Mutations in a nanobody directed at a RelE/ParE family toxin

The site on this type II toxin-antitoxin system toxin, a RelE/ParE family protein from Gammaproteobacteria, posed a mixed chemical problem. Largely nonpolar helical side chains lay next to a strand with backbone groups available for hydrogen bonding, and charged residues bordered both. A binder had to cover the oily surface without stranding polar groups. All structures and outcomes described here came from a structural model and remain unverified predictions.

Target sequence: MLTFGLEQADAYAAGMLERFTRIAEQPRLYQGIDHIRPGMRRSVYGAHAIYYREDGDGVLIVRILRGRDVSVALREGGET

Starting nanobody sequence: QVQLVESGGGLVQAGGSLRLSCAASGRTFDYFQMGWFRQAPGKEREFVAVVIWSVGVTDYAHSVKGRFTISRDNAKNTVYLQMNSLKPEDTAVYYCAVGNSVNLRKRYDYWGQGTQVTVSS

Computed backbone of the complex, before any changes:
């Protein structure tokens, strides 16, 4: 039934929004990835990886990537 | 430097529909969060809807859920707000905004000039 698919998509979106709330409340809870980008952290939610950094008293999302090669996607941003 | 230009506002009868557009230009490639807000006379600006470009996740204010749909066109760097079943209480200036904050409903860095939506009974 379409209802099951829509409910799963809604649940996934709600969970991602809750993950954003958790990142805002506890930005240092998730793994640091300084070896790729200094100051960056990664939080894995479902099929996505959320890349973020602290910015003063807030948290900025740098990228959200679906299960692709993370190294390739982050290299496009450059670490130079 | 991001510039946002809203369009599509106007006068419509209750029960009607409008589609708002927000064209973004400038250094837009770093902003994942694009949202719509509205402000009626004498009221505080309130959140309406947001889309996160890279994943298509959306969120809506309770008062518009089921009636409004936010969508995006990455090739045109444009976001849309389809507004159906409009009510007089939807009357407001609608603003487009972009940001990168995990605080999806409140923190936005750049704002458009607004477009007026008026819903008559």
């Amino acid at each position: 039934m379409l209802t099951f698919g829509l409910e799963q998509a809604d649940a996934y979106a709600a969970g991602m929004l809750e993950r954003f709330t958790r990142i805002a409340e506890q930005p240092r809870l998730y793994q640091g990835i300084d070896h790729i980008r200094p100051g960056m952290r990664r939080s894995v939610y479902g099929a996505h990886a959320i890349y973020y950094r602290e910015d003063g008293d807030g948290v900025l999302i740098v990228r959200i990537l679906r299960g692709r090669d993370v190294s390739v996607a982050l290299r496009e941003g450059g670490e130079t | 430097q991001v510039q946002l230009v809203e369009s599509g506002g106007g006068l419509v009868q209750a029960g009607g529909s409008l589609r708002l557009s927000c064209a973004a230009s400038g250094r837009t490639f770093d902003y994942f969060q694009m949202g719509w807000f509205r402000q009626a006379p004498g009221k505080e600006r309130e959140f309406v809807a947001v889309v996160i470009w890279s994943v298509g996740v959306t969120d809506y204010a309770h008062s518009v859920k089921g009636r409004f749909t936010i969508s995006r066109d990455n090739a045109k760097n444009t976001v849309y707000l389809q507004m159906n079943s409009l009510k007089p209480e939807d009357t407001a200036v609608y603003y487009c905004a972009v940001g990168n904050s995990v605080n999806l409903r409140k923190r936005y860095d750049y704002w458009g000039q607004g477009t007026q939506v008026t819903v008559s009974s």

Residues were numbered sequentially along each chain, without an antibody numbering scheme, and every mutation was in the binder. In the starting design, the first lead, CDR1 residue F32 lay against target I61. In CDR2, I52 met target F20, V55 met target H48, and V57 and D59 covered the helix around target L17. In CDR3, V102 and L104 flanked target F20, N100 and V102 made backbone hydrogen bonds to target I61 and V59, and R107 formed a salt bridge with target D55.

Carrying I52L in CDR2 and N100Y in CDR3, the binder was predicted to bind far worse than the starting design. No reliable pose emerged. Leucine moved the branch point of a side chain resting on target F20, and tyrosine added a bulky ring beside target I61; either might have been responsible.

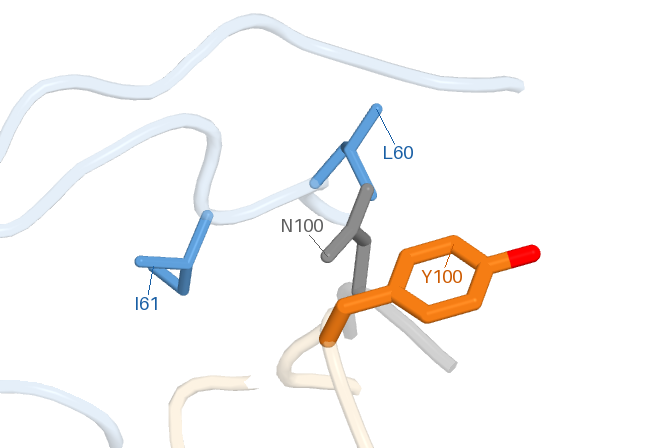
N100Y beside target L60 and I61, with the old side chain gray, the new one orange and target residues blue, as in all close-ups. Only one of the repeated predictions is pictured each time, with dashes for its possible hydrogen bonds; some don't hold up in repeat predictions, and the text doesn't count them.

With F32I in CDR1 and V102I in CDR3, the modelled grip on the target was tighter than before. Binder I32 retained the contact with target I61. Binder I102 kept its backbone bond and its packing on target F20, A24, V59 and I61, and also reached I23. Its extra carbon plausibly filled this nonpolar pocket better, although neither mutation was tested alone. This design became the current lead.

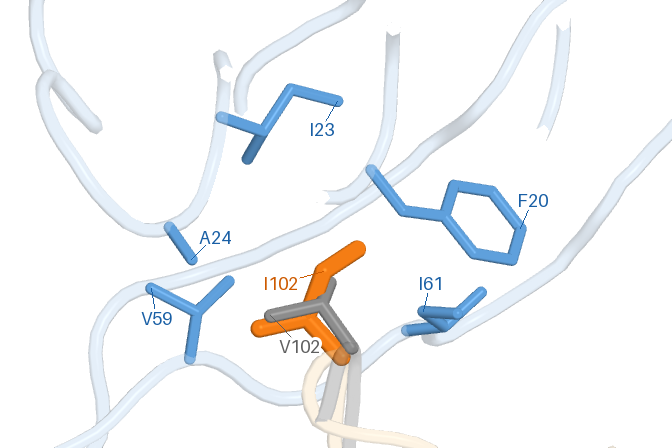
V102I among target F20, I23, A24, V59 and I61.

Predicted affinity for the S54D variant went down. The CDR2 serine had only grazed target I64, and the aspartate version could not be placed with confidence. A charge near a nonpolar side chain may have been costly in this background.

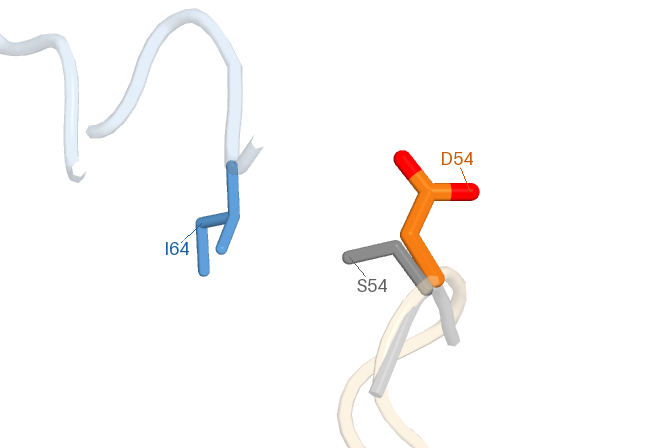
S54D beside target I64.

The computed grip of the D59L variant loosened sharply, leaving no dependable pose. Binder D59, in CDR2, had packed against target L17, so leucine might have seemed a natural partner. The contacts did not explain the loss.

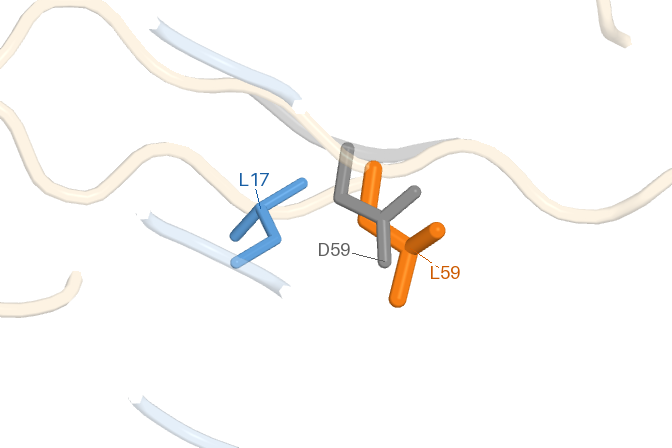
D59L near target L17, with the variant laid onto the earlier pose.

The N100L variant was set against the current lead, and its predicted binding was far inferior, with no settled pose. The asparagine's hydrogen bond to target I61 used only backbone atoms, which leucine also has. Its side chain may therefore have helped hold CDR3 in shape for that pairing.

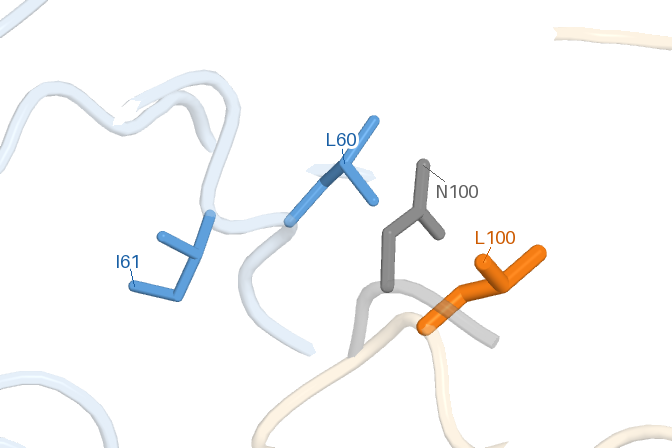
N100L beside target L60 and I61.

Carrying I32L in CDR1 with S101G, L104I and K106P in CDR3, the binder was expected to bind far worse. Its placement was uncertain. The mutations altered side chains on target I61 and F20, while glycine and proline respectively loosened and constrained the loop backbone. Their effects could not be separated.

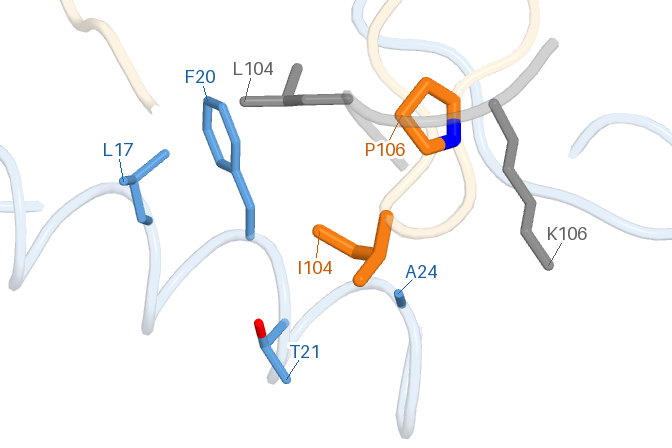
L104I and K106P, laid onto the earlier pose, with target L17, F20, T21 and A24.

With F29Y and L104M, the predicted grip was much looser than before, and no convincing complex formed. Binder F29, in CDR1, had made no steady target contact, whereas L104 had rested on target F20. Flexible methionine may have packed less well there, but an effect of the tyrosine on CDR1 was also possible.

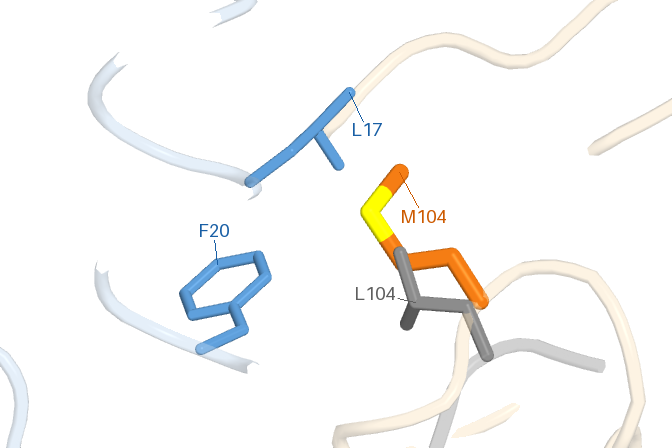
L104M near target L17 and F20.

Predicted affinity for the N100T and I102L variant fell steeply, and its pose was unresolved. Both positions had hydrogen-bonded to the target strand. Leucine lacks the beta-branching that favors an extended backbone, which might have mattered at 102, but the loss of binder N100 could have sufficed.

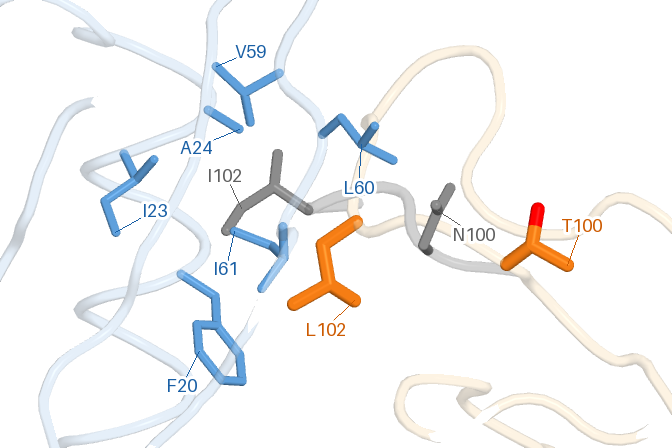
I102L and N100T with target F20, I23, A24, V59, L60 and I61.

The modelled grip of the N100V and L104F variant loosened greatly. With no trustworthy pose, it was unclear whether the new ring crowded target F20 or the removal of the asparagine again undermined the pairing with target I61.

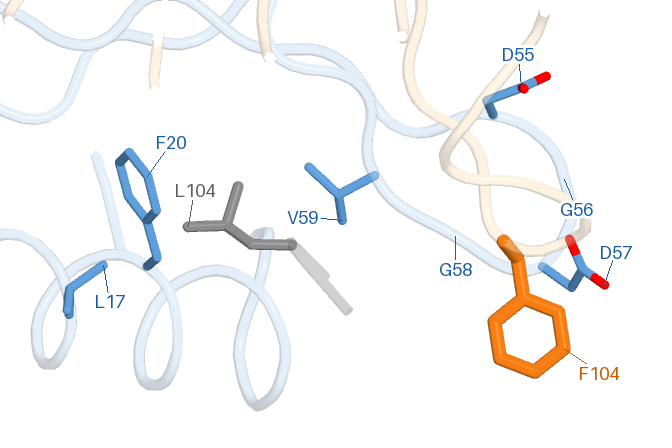
L104F, laid onto the earlier pose, with target L17, F20 and D55 through V59.

When the R27S and T58N variant was compared with the current lead, its computed binding was far inferior and its pose indeterminate. Binder R27, in CDR1, had no steady target contact, and T58, in CDR2, only brushed target L17. Such slight contacts offered no explanation.

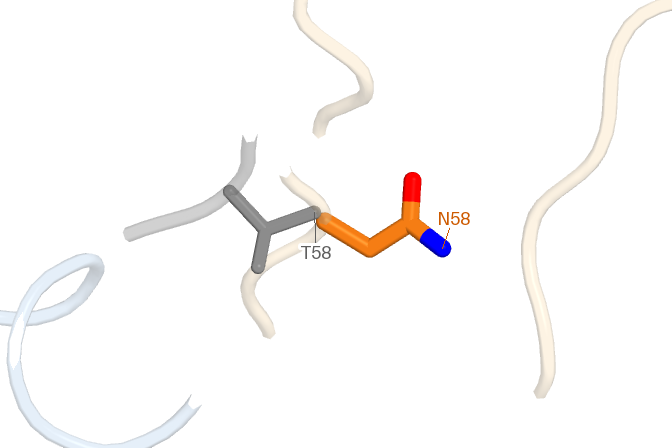
T58N, with no target residue close enough to be drawn.

Carrying L104I and R107K in CDR3, the binder was predicted to bind better and became the current lead. Isoleucine stayed on target F20. The arginine had by then been making a salt bridge and a backbone-directed hydrogen bond with target D57, which the lysine scarcely touched, so the contacts did not account for the gain. L104I, also part of the earlier four-mutation design, was evidently tolerable here.

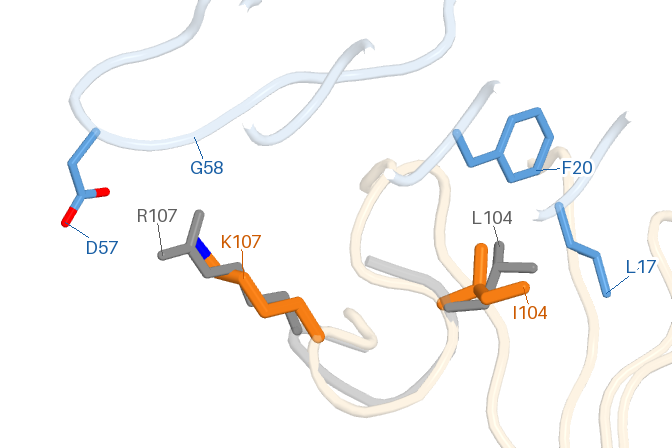
L104I and R107K with target L17, F20, D57 and G58.

With I52Y and N100V, the expected grip was far looser than before, and the binder found no reliable position. Tyrosine may have been too large against target F20, but this design also lacked binder N100, like several earlier ones that lost their pose.

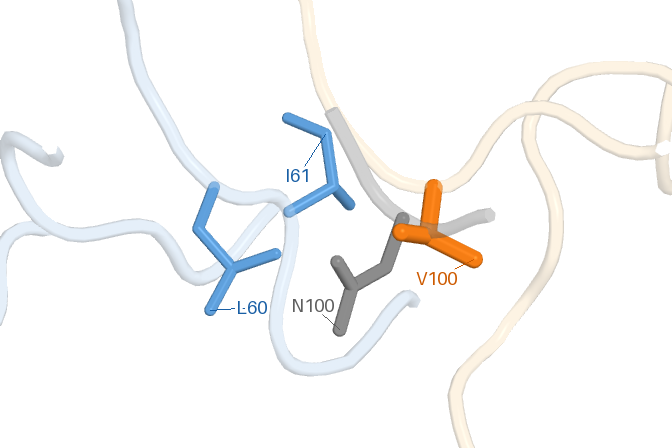
N100V beside target L60 and I61.

Predicted affinity for the variant combining M34T, S54D, V57I and S101N, spread over all three CDRs, went up. Binder D54 now packed on target I64 and hydrogen-bonded to its backbone. The longer binder I57 reached target M16 as well as A13 and L17. Binder N101 and N100 both settled against target L60, while T34 made no steady contact. Since S54D alone had been unfavorable in an earlier lead, its effect probably depended on its surroundings. All four mutations passed into the current lead, with none individually credited.

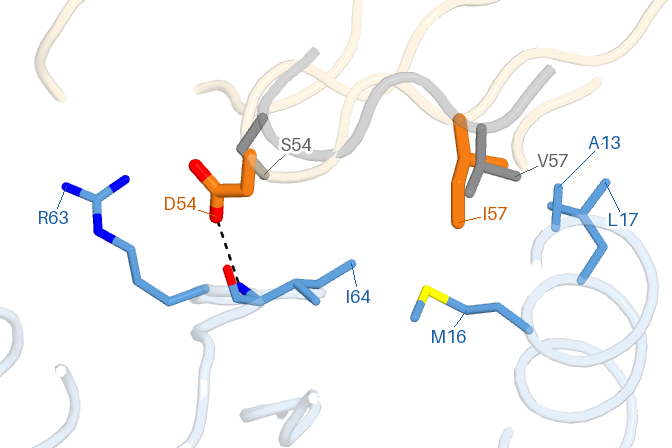
V57I and S54D with target A13, M16, L17, R63 and I64.

The computed grip of the V55R and I102R variant loosened drastically, and the pose changed. Binder R55 lost the valine's packing on target H48 and I64. Binder R102 gave up the pocket and the backbone bond to target V59, instead forming a salt bridge with target D55 and touching L60. Long, charged side chains apparently could not replace compact nonpolar packing.

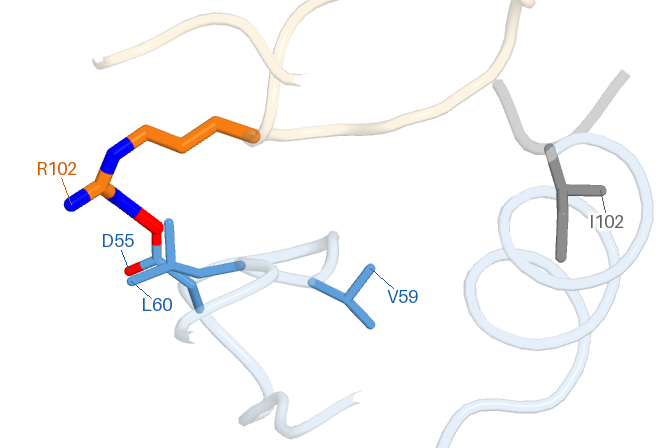
I102R with target D55, V59 and L60, the old binder laid onto the new pose.

The Q33K variant was set against the current lead, and its predicted binding was superior, so it was carried forward. The CDR1 glutamine had grazed target I61, and the lysine made no steady contact. Elsewhere, binder I104 gained target L17 and binder N101 lost target L60, suggesting an indirect benefit through a small adjustment of the loops.

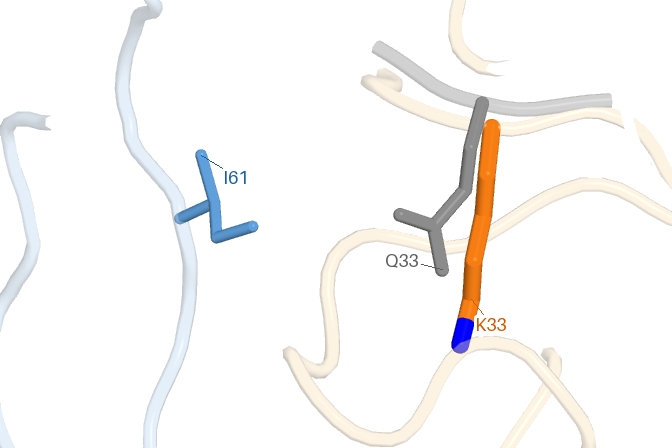
Q33K near target I61.

Carrying R27Y and I57W, the binder was predicted to bind far worse. Position 27 remained without steady contact. The tryptophan kept target A13 but lost M16 and L17, and binder V55 also lost target M16, although binder I32 gained target I64. The indole was probably too large to lie closely along the helix, though R27Y may have contributed.

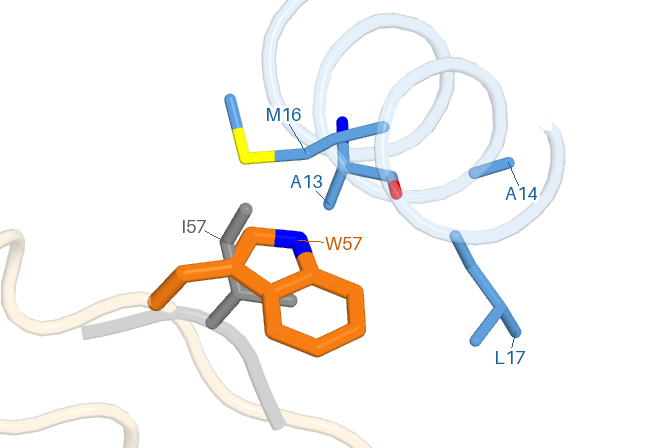
I57W with target A13, A14, M16 and L17.

With R27Y and D30E in CDR1 and D54N and T58P in CDR2, the modelled grip was looser than before. In the current lead, binder D54 had formed a salt bridge with target R63 besides its hydrogen bond to the I64 backbone. Neutral asparagine lost both, and binder N100 came away from target L60. Contacts at the other mutated positions were unchanged, making the lost charge a plausible but unproven cause.

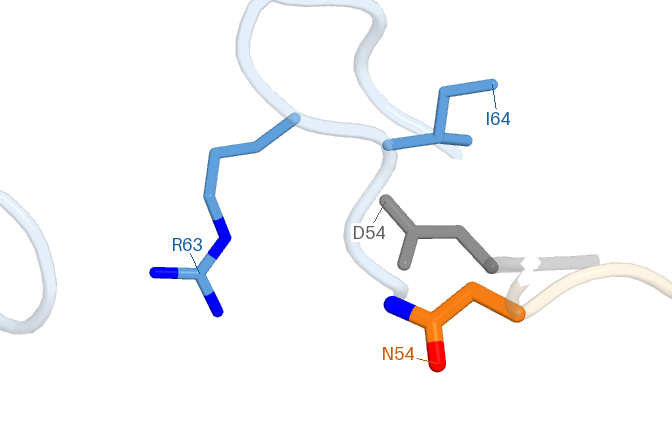
D54N beside target R63 and I64.

Predicted affinity for the G56D variant stayed about the same, and the current lead was retained. Neither residue at this CDR2 position contacted the target steadily, which probably left room for a charge.

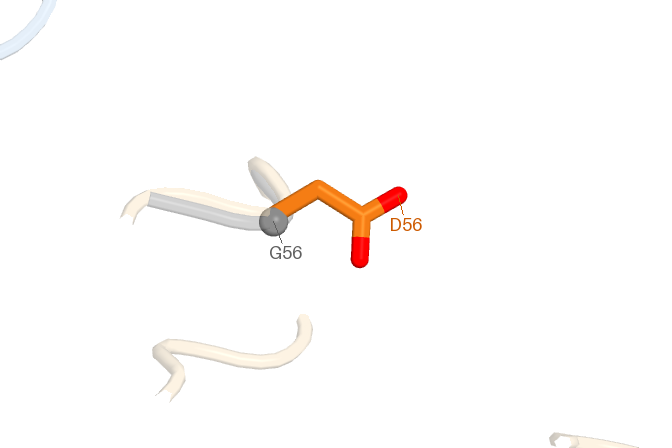
G56D, with no target residue near enough to be shown.

The computed grip of the G56D and K106H variant neither tightened nor loosened appreciably, and it was not carried forward. Position 106, in CDR3, likewise made no steady target contact before or after mutation.

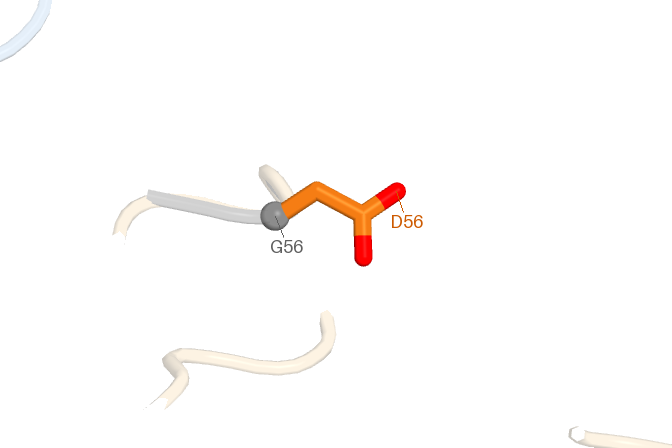
G56D in the double mutant, with no target residue close enough to be drawn.

The best design overall carried F32I, Q33K, M34T, S54D, V57I, S101N, V102I, L104I and R107K. It had a confidently modelled interface and was predicted to bind far better than the starting nanobody.

Final nanobody sequence: QVQLVESGGGLVQAGGSLRLSCAASGRTFDYIKTGWFRQAPGKEREFVAVVIWDVGITDYAHSVKGRFTISRDNAKNTVYLQMNSLKPEDTAVYYCAVGNNINIRKKYDYWGQGTQVTVSS

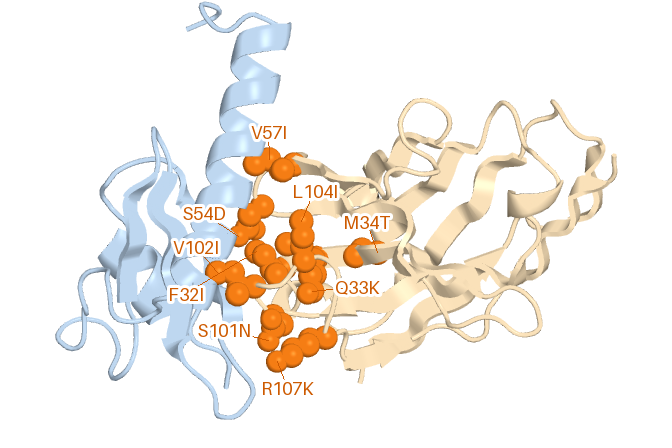
The final complex, with the target pale blue, the binder pale orange and side chains that differ from the start as orange spheres.

The predictions favored compact, branched aliphatic side chains on this target's nonpolar surface. Binder I102 occupied the pocket of target F20, I23, A24, V59 and I61, with binder I52 and I104 also against F20. Binder I57 lay on target A13, M16 and L17, binder V55 on target M16, H48 and I64, and binder I32 on target I61. Polar recognition came from backbone pairing of binder 100 and 102 with target I61 and V59, from binder K107 bonding to the target D57 backbone and, in the later background, from binder D54 engaging target R63 and I64.

The predictions also favored keeping binder N100, since every replacement accompanied a large loss, and binder D59, where leucine alone was damaging. They argued against aromatic bulk at binder 52, 57 and 104 and arginine at 55 and 102, although those mutations were seen only in combinations. Binder 56 and 106 tolerated aspartate and histidine, but Q33K showed that a position with little direct contact could still shift predicted affinity.